The target was a PIN domain-containing protein from Pseudomonadota.

Target sequence: MRLLISDANILIDMEAGALMETLFQLPMQFGIPDLLYYEEIEPGSPGLEDLGLQVMEVSGDFVAYAEQLPGQHNHLLPAKSGPKPSYNDYLALALAKQETCTLLTGDANLRIVANKEHVNVMGTIGLLIST

Starting binder sequence: NREDRREEREREREEEDELLEEFREAIKAKLQEIIKKIKENGSEDEEEEFLELIILFVEQYRKMRREMKKDGKFREKLKKIIKALLEEEEQ

All structures and binding effects described here were computed rather than measured, and would need to be confirmed by experiment.

## Design 1: I55M

The change I55M, in binder helix 2, left predicted binding unchanged. Neither version could be placed reliably on the target, so no contacts could be compared, and the starting sequence remained the incumbent.

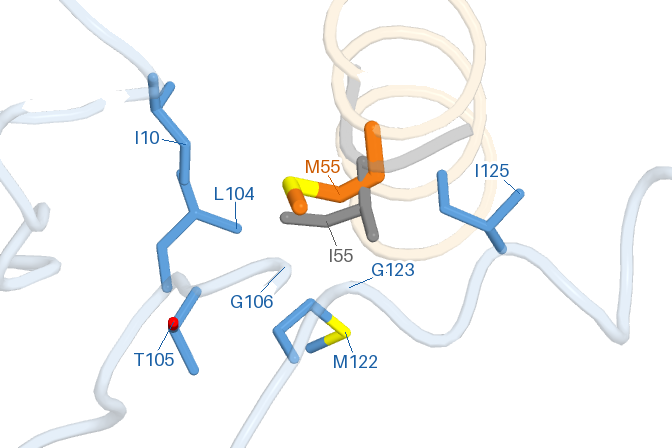
I55M, with the old side chain in gray, the new in orange, and target residues including Ile10, Leu104 and Gly123 in blue. Throughout, dashed lines are the polar contacts of just the one model drawn; the text goes by what most predictions agree on, which may be fewer bonds.

## Design 2: R11L

With R11L, in helix 1, the binder came out level in the prediction. The leucine replaced a charged side chain with a hydrophobic one but found no consistent partner on the target, and it was not kept.

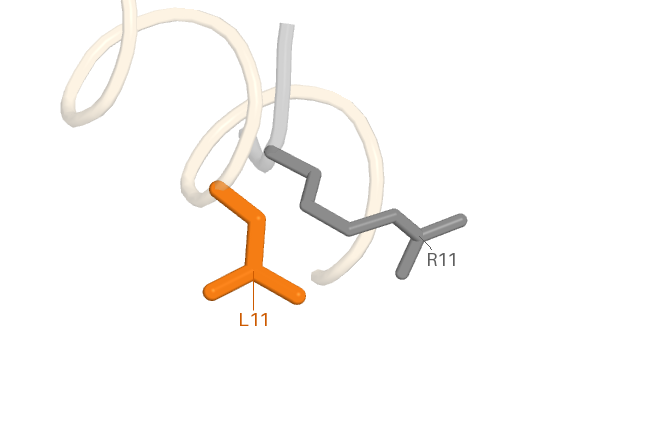
R11L, with no target residue near enough to draw.

## Design 3: I54M

I54M came out ahead in the prediction and became the incumbent. The binder now had a defined placement, with Met54 of helix 2 lying against target Met14, Leu19, Thr22 and Leu23. A flexible, unbranched methionine may fit this largely hydrophobic, helical surface better than the β-branched isoleucine.

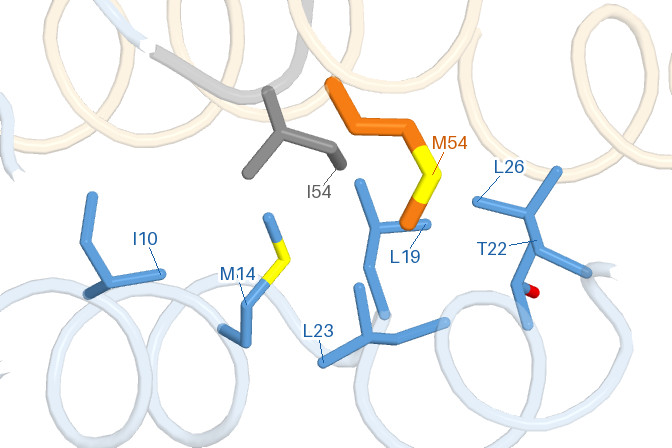
I54M beside target Met14, Leu19, Thr22 and Leu23.

## Design 4: E52D

Predicted binding was reduced by E52D, in helix 2. Binder Glu52 had rested against target Met122 and Gly123 and hydrogen-bonded to the loop backbone at Gly123 and Thr124. With aspartate, the placement became uncertain. Since the charge was conserved, an acidic group alone was apparently insufficient.

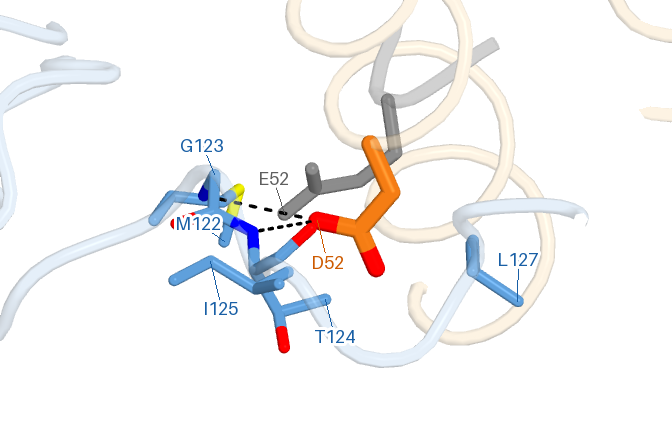
E52D near target Met122, Gly123 and Thr124.

## Design 5: E52Q

E52Q also underperformed in silico. Glutamine preserved the length of binder Glu52 but replaced its carboxylate with a neutral amide, and again no reliable arrangement emerged. In this incumbent, both reach and end-group chemistry seemed to matter for engaging the target loop.

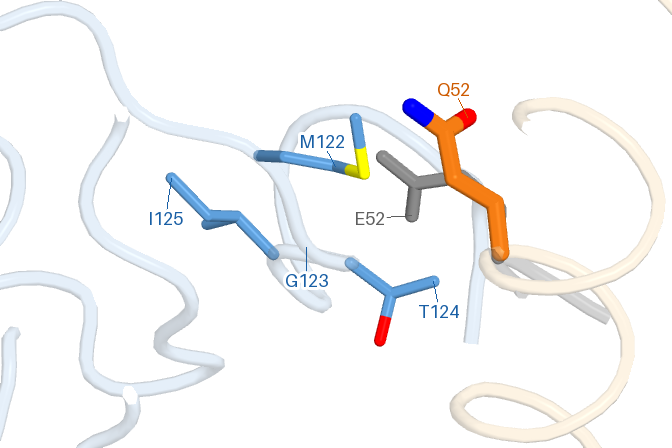
E52Q alongside target Met122 through Ile125.

## Design 6: L56A

The L56A design was expected to be a weaker binder. Leu56, in helix 2, had only grazed target Ile125 and Gly126, while alanine made marginal contact with target Ile129. Such light contacts explain little, although leucine may have helped shield the edge of the interface.

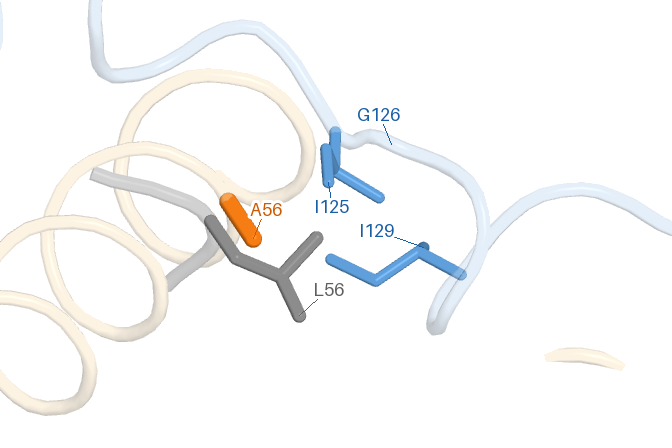
L56A with target Ile125, Gly126 and Ile129.

## Design 7: E48D

E48D, in helix 2, was predicted to stabilize the complex and was carried forward with I54M. Like the glutamate, Asp48 formed a salt bridge with target Arg2 and lay against target Met122. Nearby, binder Glu47 gained its own salt bridge to Arg2, while binder Ile55 lost contact with target Leu104. The shorter acid may have made it easier for neighbouring carboxylates to share the arginine.

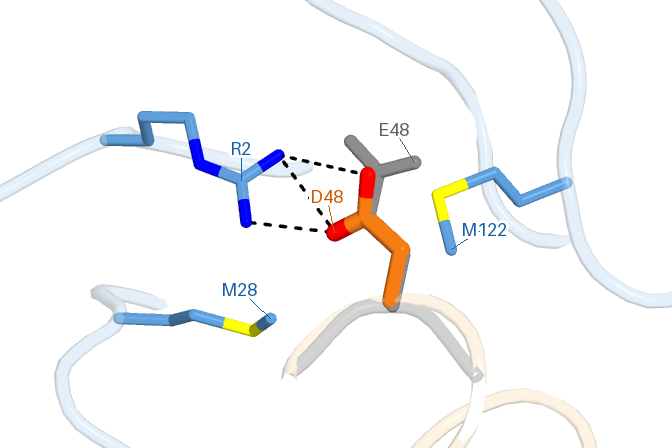
E48D next to target Arg2, Met28 and Met122.

## Design 8: E59S

E59S made no appreciable difference to predicted binding and was set aside. Glu59, in helix 2, had skimmed target Asp13, Gly106, Gly123 and Gly126, whereas serine brushed only Asp13. Binder Ile55 regained target Leu104. The glutamate's peripheral contacts appeared to offer little net benefit.

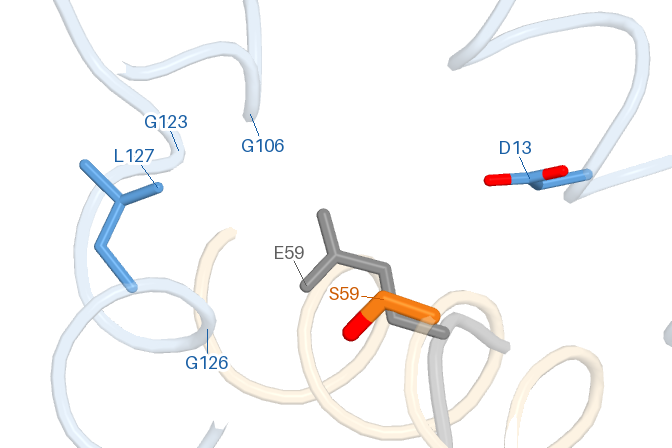
E59S amid target Asp13, Gly106, Gly123 and Gly126.

## Design 9: I35H

In helix 1, I35H came out behind in the prediction. Isoleucine had contacted target Gln25 and Leu26, but histidine retained only Gln25. A salt bridge to target Arg2 also passed from binder Glu47 to Glu44. The more polar imidazole was probably a poor substitute for an aliphatic side chain beside Leu26.

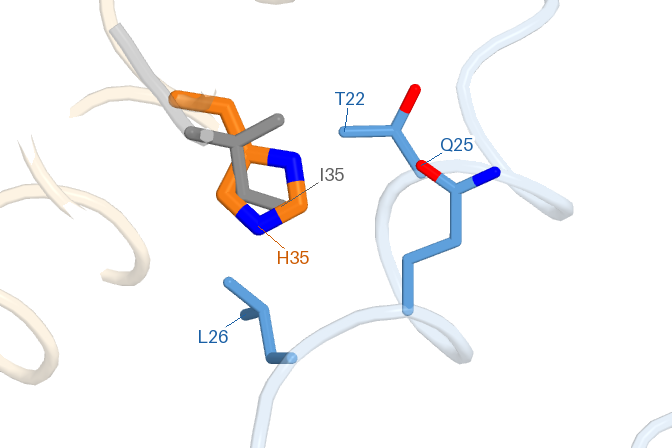
I35H facing target Thr22, Gln25 and Leu26.

## Design 10: V58A

V58A performed about as well as the incumbent in silico and was not adopted. Alanine at this helix 2 position kept valine's contacts with target Asp13 and Met14 but lost Leu19, as did binder Lys28, Met54 and Phe57. New contacts from binder Ile35 to target Thr22, and from binder Ile55 to target Met14, may have compensated.

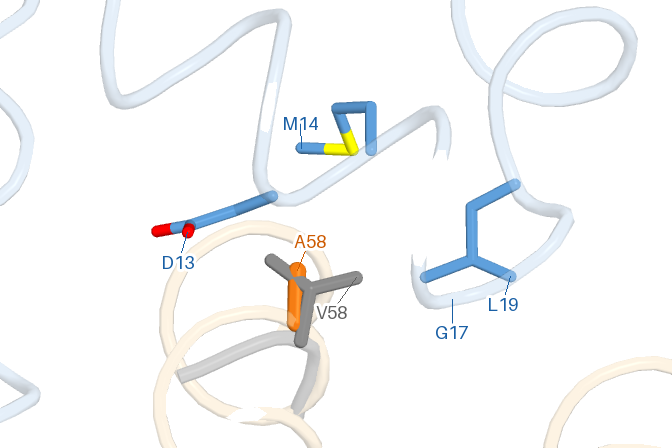
V58A near target Asp13, Met14 and Leu19.

## Design 11: D48W

D48W was predicted to destabilize the complex severely. Tryptophan still touched target Arg2 and Met122 but could not reproduce the aspartate's salt bridge, and binder Glu52 lost its hydrogen bond to the target Gly123 backbone. This site evidently suited an acid, and the bulky indole may also have disturbed the approach to the adjacent loop.

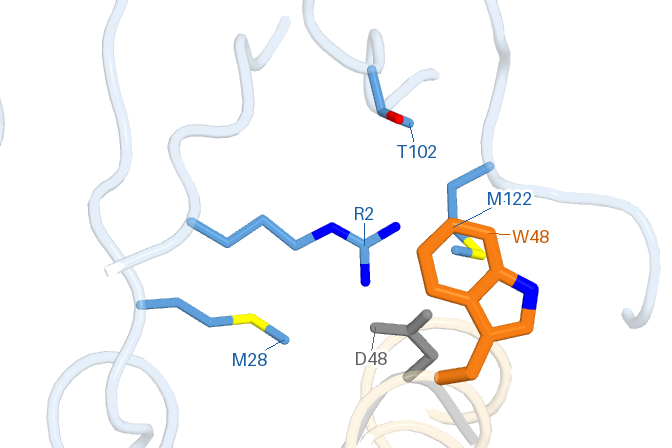
D48W with target Arg2, Met28, Thr102 and Met122.

## Design 12: M54Y

Predicted binding fell sharply with M54Y. Tyrosine kept methionine's contacts with target Met14, Leu19 and Leu23 and added a hydrogen bond to the Leu19 backbone, but lost Thr22. Binder Leu31 and Ile35 parted from target Leu19 and Leu26, respectively, while binder Ile38 gained target Pro27 and binder Glu47 traded Pro27 for Met28. The rigid ring probably disrupted the surrounding packing at a cost that the hydrogen bond could not repay.

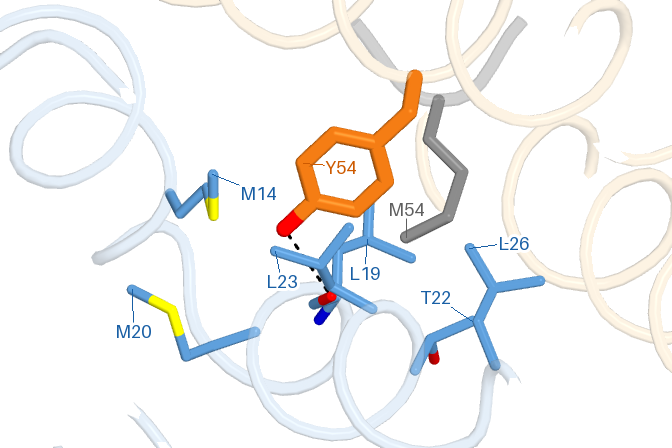
M54Y among target Met14, Leu19, Thr22 and Leu23.

## Design 13: E52N

E52N left predicted binding essentially unchanged, so Glu52 stayed. Asparagine kept the backbone hydrogen bond to target Gly123 but gave up the one to Thr124, along with packing against Met122, Gly123 and Ile125. Binder Ile35 gained target Thr22. These contacts do not explain why asparagine was tolerated when aspartate and glutamine were not, though those changes were tested before Asp48 was present.

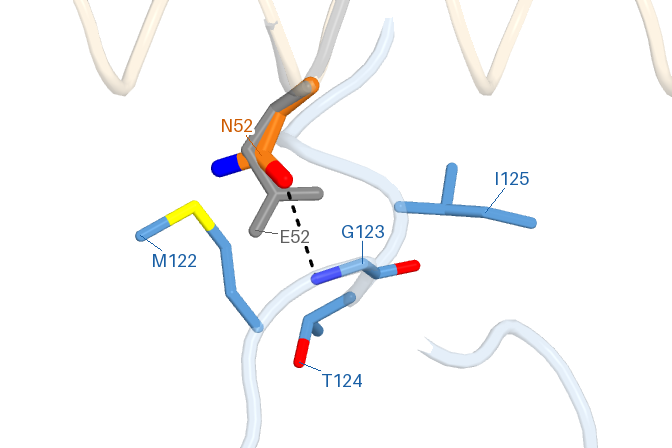
E52N beside target Met122 through Ile125.

## Design 14: Y61T

The Y61T design came out far behind in the prediction. Tyr61, in helix 2, had covered target Gly17, whereas threonine made no lasting contact. The binder shifted, its Arg24 losing target Gly17 and Ala18 and its Glu47 gaining target Met28. Glycine leaves backbone accessible to a broad ring, so the tyrosine may have steadied this end of the interface.

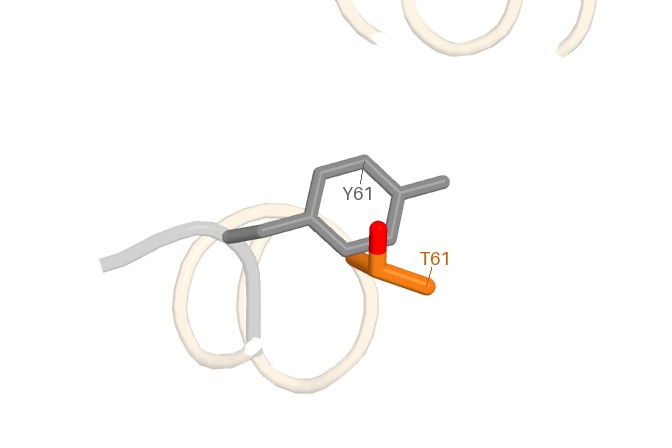
Y61T, with the old binder superimposed on the new placement and no target residue close enough to draw.

## Design 15: L85F

L85F, in helix 3, outperformed the incumbent in silico by a wide margin and joined I54M/E48D. Neither leucine nor phenylalanine consistently touched the target, but binder Ile35 gained target Thr22 and binder Lys39 gained target Gln25. The larger side chain may have altered the binder's internal packing and seated helix 1 better, although the contacts do not establish this.

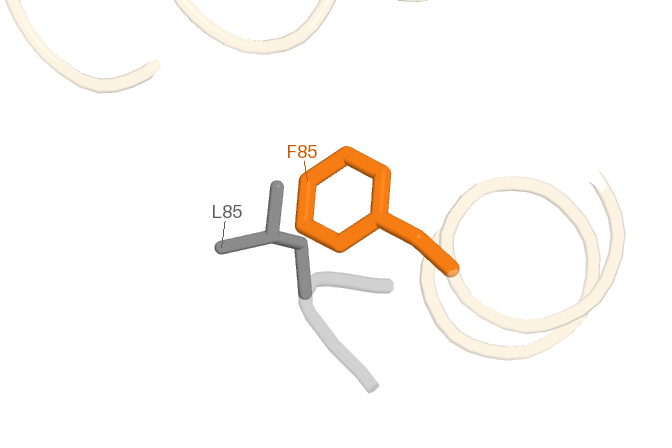
L85F, with the old binder overlaid on the new placement and no target residue within drawing range.

## Design 16: L56F

A weaker binder was predicted for L56F. Leucine had lightly touched target Thr124 and Gly126, whereas phenylalanine settled against target Leu127. Since alanine had also fallen behind, this position may prefer an aliphatic side chain of intermediate size.

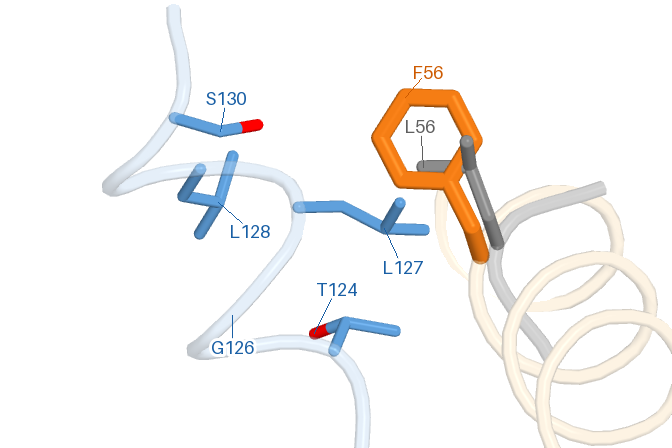
L56F near target Thr124, Gly126 and Leu127.

## Design 17: I55M

Applied to the current incumbent, I55M reduced predicted binding. Both residues contacted target Ile10 and Gly123, so their partners alone did not explain the difference. Isoleucine's compact shape may suit the formed interface, a preference that could have been hidden in design 1, where the binder lacked a defined placement.

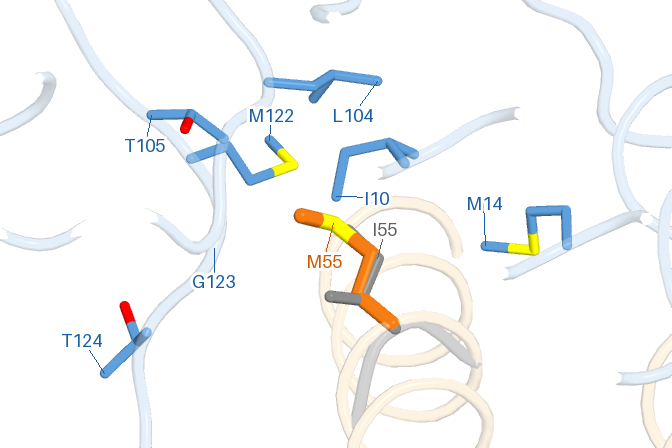
I55M with target Ile10, Met14, Leu104 and Gly123.

## Features favored by the predictions

The best design overall was design 15, E48D/I54M/L85F, which came out far ahead of the starting sequence in the prediction and had a confidently modelled interface.

Final binder sequence: NREDRREEREREREEEDELLEEFREAIKAKLQEIIKKIKENGSEDEEDEFLELMILFVEQYRKMRREMKKDGKFREKLKKIIKAFLEEEEQ

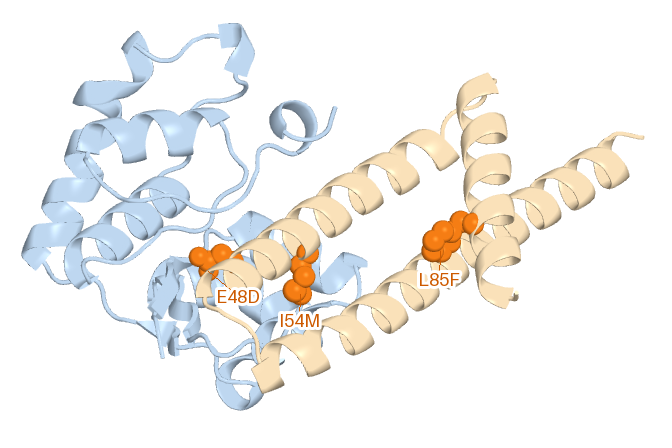
The whole final complex, with the target in pale blue, the binder in pale orange and the E48D/I54M/L85F side chains as orange spheres.

The predictions favored a hydrophobic face on binder helix 2. Flexible Met54 fitted among target Met14, Leu19, Thr22 and Leu23, and branched Ile55 met target Ile10, with binder Phe50, Leu51, Phe57 and Val58 extending the surface. Aliphatic Leu31 and Ile35 added support from helix 1. Aromatic rings were favored at binder position 61, over target Gly17, and at position 85, away from the interface.

Polar contacts bordered this face. Binder Glu47 and Asp48 paired with target Arg2, the shorter acid being preferred at 48, and binder Glu52 engaged the backbone of target Gly123 and Thr124. Binder Arg24 hydrogen-bonded to the target Ala16 backbone and binder Arg62 paired with target Asp13, though neither arginine was varied.

The predictions tolerated Asn52, Ala58 and Ser59 in the binder, but disfavored Asp52, Gln52, His35, Met55, Ala56 and Phe56. They weighed most heavily against tryptophan in place of the acid at 48, tyrosine at 54, and loss of the ring at 61.